# Mutating a nanobody against a MmcQ/YjbR family protein

The nanobody in this study covers a mostly helical surface on a MmcQ/YjbR family DNA-binding protein from Paracoccaceae. The surface has a small hydrophobic patch bordered by charged side chains, many of them acidic. All structures here, and all judgments of how a mutation affects binding, come from computation rather than experiment.

Target sequence: MTRAEVNALCAAHPGAAVSEPFGEGHEVWKVGGKIFAIVGASTGAVSVKTEAIETAELLIEAGVATRAPYLHRSWVALPLHADPDELRHRIEASYRLIRASLPRRVQADLPPL

Starting nanobody: QVKLEESGGGLVQAGGSLRLSCAASGRTSSIKITGWFRQTPGKERELVAAIISSSGSTHYADSVKGRFTISRDNAKSTVYLQMNSLKPEDTAVYYCAAYAFLFGGLYWGPGTQVTVSS

Predicted starting complex, target first:
Amino acid sequence: MTRAEVNALCAAHPGAAVSEPFGEGHEVWKVGGKIFAIVGASTGAVSVKTEAIETAELLIEAGVATRAPYLHRSWVALPLHADPDELRHRIEASYRLIRASLPRRVQADLPPL
Amino acid sequence: QVKLEESGGGLVQAGGSLRLSCAASGRTSSIKITGWFRQTPGKERELVAAIISSSGSTHYADSVKGRFTISRDNAKSTVYLQMNSLKPEDTAVYYCAAYAFLFGGLYWGPGTQVTVSS
């Protein structure tokens, strides 16, 4: 997928908000104030949370993802040229994990899934 | 959904061999990656080996390279772990895990004990 397509995919999630806190070429996508995806133009990758360290380890060891630096071990970086269905799935899974981690009051204020 | 069941564990002397099997049932065509993890009491699960369904590419932890071989029989939806030159430090519960399309995690088998005596 292109960077523009991945950003459009992130933007389509209910209550998603974007910023560029690290300058141009890095989109940080949040839901309820928490990051669910980071799109890096220079890296050509999207960083997403997986449901467990073991999931991240399997994806990294299989060579389909890399370690997402400075993030918890459950996060991975997927290249934008990865399987588009995998990119959509991993972004959606990351969004759902982060949304579910929000306080119940914050979740209630978000658009419905 | 996918169900996994390991077999082939047991007691073996150091230097011996075992072959573990991981039989998959259910929506097995959705499996993209199958891996073997192992765990000793009080420690994190450790990834040992992985195989990619589409390419057949294999990957190994450094601690088992040259001793363990992961393989797949596509017709039987079964993944194998051939463990040679076993050492006491290989003693663990071995778990099969599958990464499947549209599931937000891993499918896990119940585990099989491998005990390597000195």

Residues are numbered sequentially along each chain, not by an antibody scheme. The target's hydrophobic patch consists of L58, L59 and A62, and the binder covers it with I33 from CDR1, I52 and H59 from CDR2, Y99 and L106 from CDR3, and framework residue L47. Nearby, binder F37 and W108 rest on target E54, while CDR3 reaches across to target D85, E86, H89 and R90. Salt bridges join binder K32 to target D83 and E86, and binder E44 to target R73. Each candidate is made from the running best, initially this nanobody, and compared with it.

1. The first candidate changes G to L at position 35 and F to W at position 103. Binder G35 only grazes target L58, and F103 has a backbone hydrogen bond with target H89. Predicted binding is much weaker, and neither mutation is kept. The model finds no reliable placement for this binder, so there are no new contacts to read. Leucine may crowd the space beside target L58, but its effect cannot be separated from the tryptophan's.

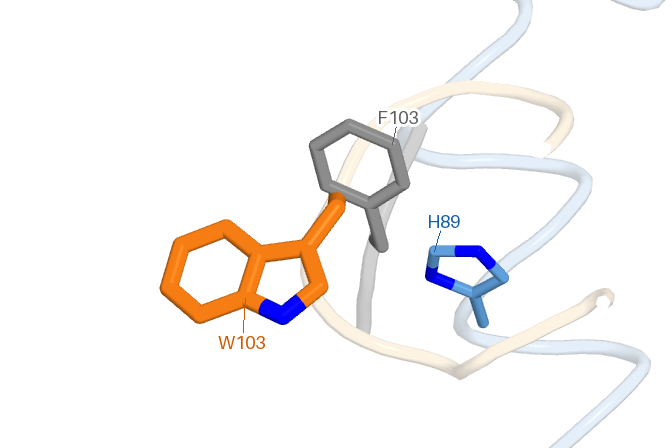
F to W at position 103 near target H89, with the candidate laid onto the earlier pose, the old side chain in gray, the new one in orange and the target residue in blue. The close-ups each come from a single predicted structure, whose polar contacts are dashed; the text follows the consensus of the predictions, so the two can differ.

2. H becomes N at position 59, where the histidine lies against target E61 and A62 and hydrogen-bonds to the backbone of both. The mutation is expected to reduce affinity sharply and is dropped. Asparagine still touches and hydrogen-bonds to E61 but loses A62, and binder F103 loses its backbone bond with target H89. The smaller amide probably cannot span the end of this helix as the ring does.

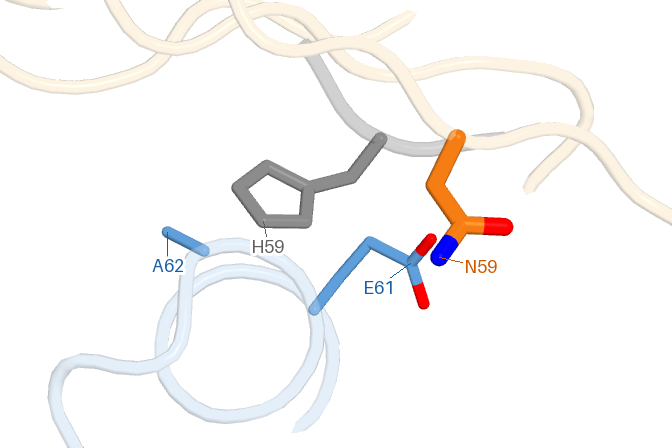
H to N at position 59, with target E61 and A62.

3. This candidate pairs I to T at position 33 with L to R at position 102. Binder I33 sits on target L58 and A62, while L102 just brushes target H89. By the model, the result is far less likely to bind, and it is set aside. No dependable pose emerges. Threonine would put a smaller, more polar group on the hydrophobic patch, a plausible cost, although the arginine may contribute too.

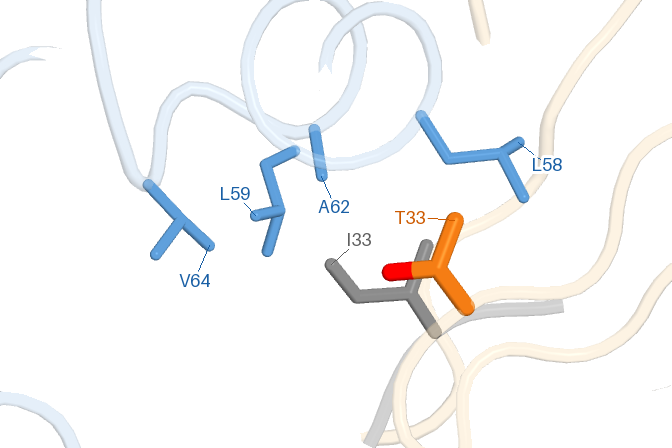
I to T at position 33, with target L58, L59, A62 and V64.

4. G changes to N at position 35, replacing the glycine that lightly touches target L58. This is computed to be strongly unfavorable, so glycine stays. The binder has no well-defined placement, and here a single mutation is responsible. Glycine's lack of a side chain may leave room for target L58, whereas asparagine would press a polar amide against it.

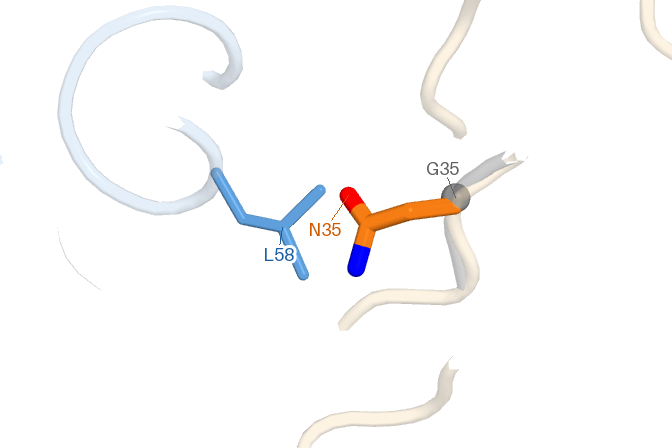
G to N at position 35 beside target L58, with the candidate laid onto the earlier pose.

5. Next come H to M at position 59 and Y to F at position 99. Binder H59 bonds to the backbone of target E61 and A62. Binder Y99 lies against target T55, L59 and E86 and hydrogen-bonds to E86 and R90. The candidate is predicted to bind much more weakly and is discarded. Its pose is too uncertain to interpret. Both mutations remove hydrogen-bonding groups, so either could account for the loss.

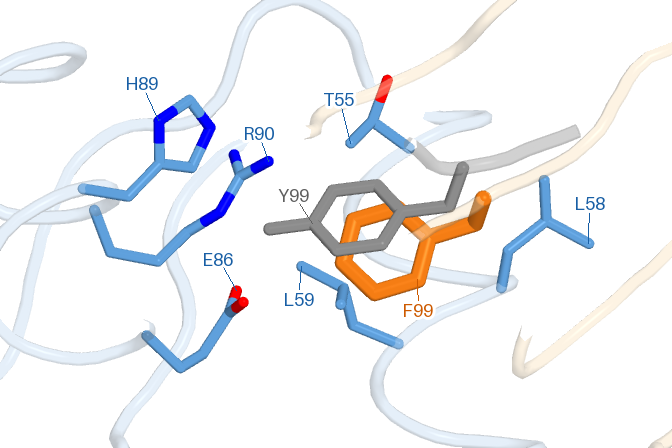
Y to F at position 99, with target T55, L58, L59, E86, H89 and R90.

6. Y to R at position 99 is combined with G to R at position 104. The tyrosine bridges target L59 and E86, and the glycine makes only glancing contact with target E51, H89 and R90. The pair is expected to reduce affinity greatly, leaving the starting design as the running best. The model cannot settle on a pose. Losing the tyrosine ring may matter, as may bringing long, positive side chains close to target R90.

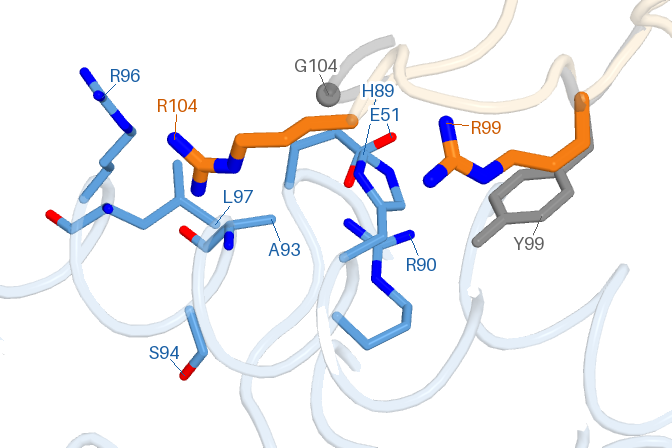
Y to R at position 99 and G to R at position 104, laid onto the earlier pose, with target E51, H89, R90, A93, S94, R96 and L97.

7. G becomes S at position 104, where the glycine skims target E51, H89 and R90. Predicted binding is stronger, and this candidate becomes the running best. Binder S104 now has a backbone hydrogen bond with target R90. Serine is less flexible than glycine, so it may hold CDR3 in a shape that favors this bond.

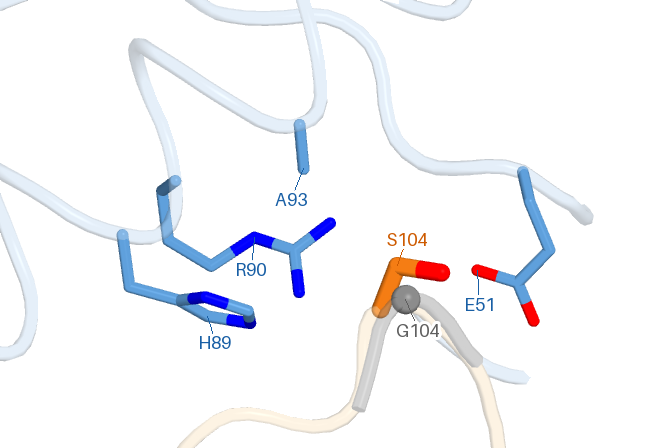
G to S at position 104, with target E51, H89, R90 and A93.

8. This candidate changes F to Y at position 101 and S to V at position 104. Binder F101 rests on target D85, and S104 has its backbone bond with target R90. Together the mutations are expected to enhance affinity, and both are carried forward. Y101 lies against target D85, E86 and H89 and hydrogen-bonds to E86, including its backbone. V104 trades the R90 bond for contact with target A93 and L97. Elsewhere, binder Y99 gains target H89 and loses T55, while the links from binder K32 to target E86 and from binder F103 to target H89 disappear. A hydroxyl suits the acidic edge and valine suits the nonpolar helix surface, but neither can be credited alone.

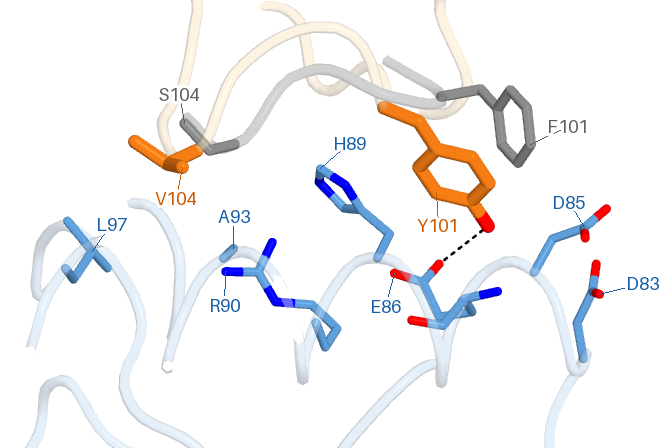
S to V at position 104 and F to Y at position 101, with target D83, D85, E86, H89, R90, A93 and L97.

9. F changes to R at position 103, where the phenylalanine now scarcely meets target H89. The mutation is computed to be favorable and joins the running best. The backbone hydrogen bond with H89 returns, and binder L106 gains one with target E51, although binder E44 sits near the like-charged target E57. These contacts show no direct role for the arginine side chain. It may suit an exposed position better than phenylalanine, or complement the generally acidic surface.

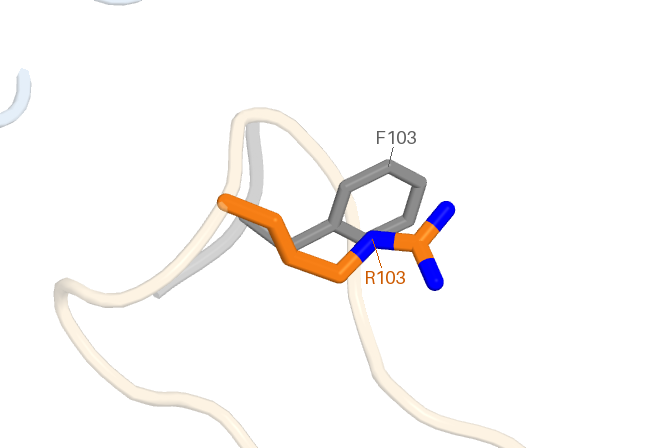
F to R at position 103, with no target residue close enough to be drawn.

10. I becomes F at position 33, altering the side chain that covers target L58 and A62. The candidate is predicted to bind far more weakly, so isoleucine is retained. No trustworthy pose is found. Both residues are hydrophobic, which suggests that shape matters here: a broad, rigid ring may not fit where the branched chain does.

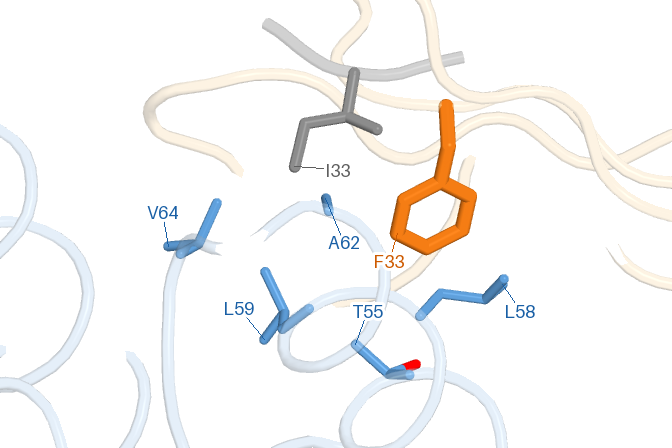
I to F at position 33, with target T55, L58, L59, A62 and V64.

11. The mutation is I to K at position 52, where isoleucine leans on target A62. Predicted binding is essentially unchanged, and the running best keeps I52. Lysine also rests on A62, while the contacts of binder I33, L47 and H59 rearrange around target E61. The hydrocarbon part of lysine can probably stand in for isoleucine, and its charge finds no salt bridge.

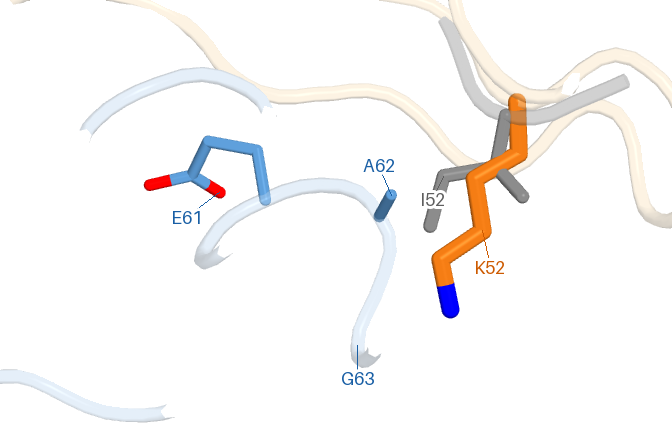
I to K at position 52, with target E61, A62 and G63 and the old binder laid onto the new pose.

12. L changes to Y at position 102, a residue in only faint contact with target H89. By the model, this candidate is much less likely to bind, and it is not kept. Tyrosine hardly touches H89 either. Binder V104 gains a backbone bond with target R90, but binder Y99 loses target H89 and binder Y101 loses a hydrogen bond to target E86. Position 102 may therefore matter through the way it arranges its neighbors in the loop.

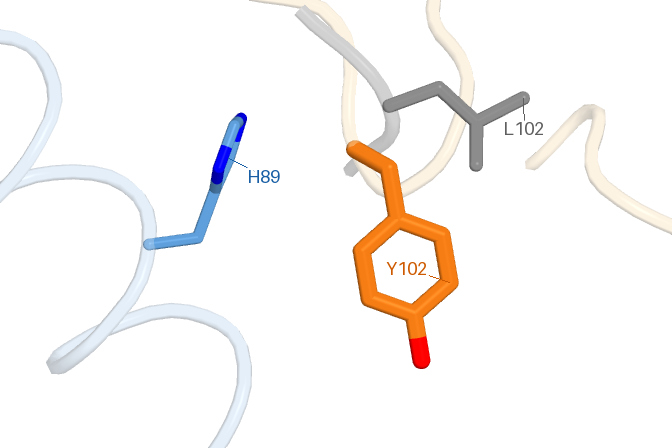
L to Y at position 102, with target H89.

13. G to A at position 35 accompanies Y to W at position 101. Binder G35 is at the margin of contact with target L58, while Y101 lies on target D85, E86 and H89 and bonds to E86. The combination is computed to be highly unfavorable and is dropped. A35 now presses on L58, which binder F37 no longer reaches. W101 rests on target D83 and D85, without the bonds to E86. Either the added methyl group or the loss of the tyrosine's bonds could be responsible.

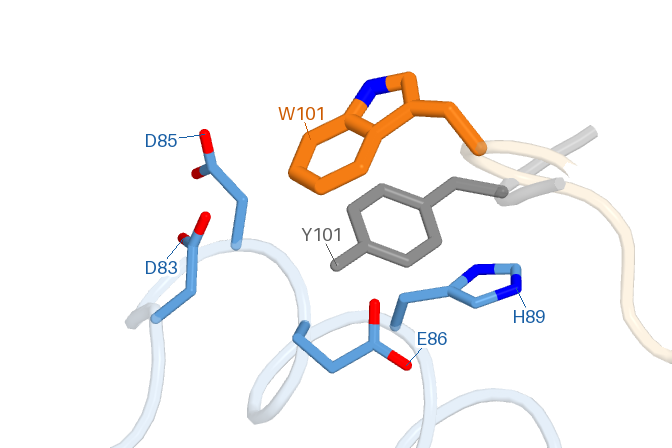
Y to W at position 101, with target D83, D85, E86 and H89.

14. I becomes M at position 52, against target A62. Expected affinity stays about level, and the running best is unchanged. Methionine only brushes target A62 and V64, and binder F37 loses contact with target L58. Taken with the lysine result, this suggests that close packing at position 52 contributes little.

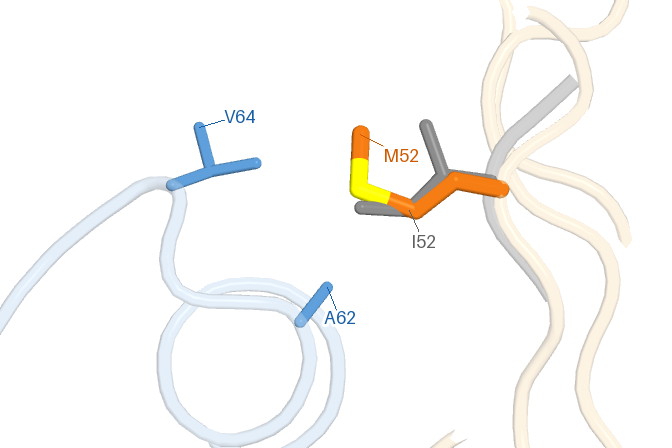
I to M at position 52, with target A62 and V64.

15. This candidate makes A to V at position 100 and G to K at position 105. The old residues lightly touch target H89 and E51, respectively. Predicted binding is weaker, so neither mutation is adopted. K105 lies against E51 without forming a salt bridge, and V100 has no consistent target contact. Binder Y101 exchanges a hydrogen bond to target E86 for one to D85, and binder Y99 trades packing against target H89 for R90. The loop seems to settle less well, though the cause could be either mutation.

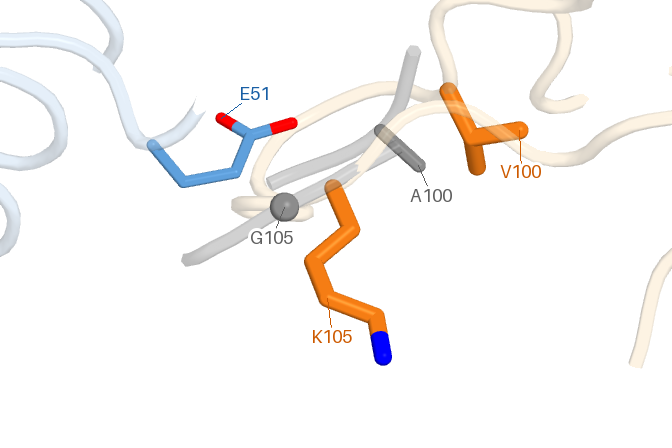
G to K at position 105 and A to V at position 100, with target E51.

16. L changes to W at position 106. The leucine nestles against target E54, T55 and L58 and has a backbone hydrogen bond with target E51. The mutation is expected to reduce affinity substantially, and leucine stays. Tryptophan only grazes E51 and T55, and the whole binder shifts. Its F37 leaves target E54 and L58, which meet binder L47 and A50 instead. The indole is probably too large for the space leucine fills.

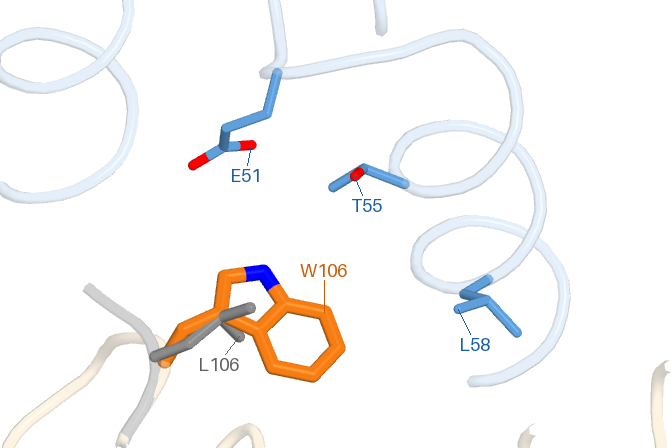
L to W at position 106, with target E51, T55 and L58 and the old binder laid onto the new pose.

The best design overall is candidate 9, which carries F to Y at position 101, F to R at position 103 and G to V at position 104, the last by way of serine. It is predicted to bind much more tightly than the starting nanobody, and its interface is modelled with confidence.

Final nanobody: QVKLEESGGGLVQAGGSLRLSCAASGRTSSIKITGWFRQTPGKERELVAAIISSSGSTHYADSVKGRFTISRDNAKSTVYLQMNSLKPEDTAVYYCAAYAYLRVGLYWGPGTQVTVSS

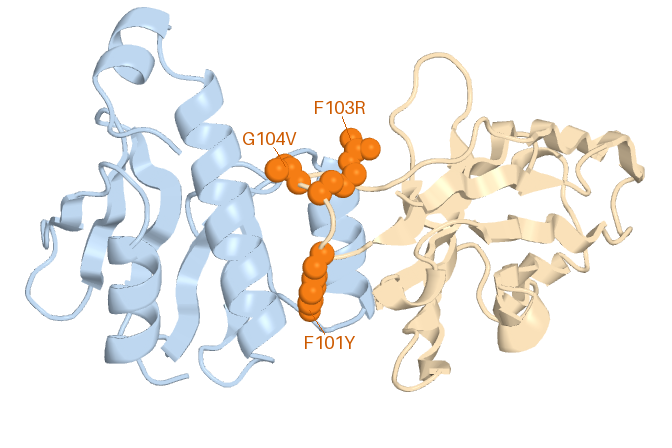
The whole final complex, with the target in pale blue, the binder in pale orange and the side chains that differ from the start as orange spheres.

Against this target, the predictions favor medium-sized aliphatic side chains over the patch around L58 and A62, as supplied by binder I33, L47 and L106, with glycine at position 35. Binder F37 and W108 cover target E54, though these framework residues, like L47, go untested. Along the polar border, the favored side chains are rings that both pack and hydrogen-bond: binder H59 at target E61, and binder Y99 and Y101 at target E86. Within CDR3, the preferred design also has arginine at 103 and a compact hydrophobic valine at 104, facing target A93, R96 and L97. Binder position 52 accepts lysine or methionine with little predicted change.

The predictions argue against large aromatic residues at binder positions 33, 102 and 106, and against asparagine at 35 or 59. Other side chains at 35, replacements for Y99, tryptophan at 101 and added bulk at 100 and 105 also look risky, although that evidence comes only from paired mutations.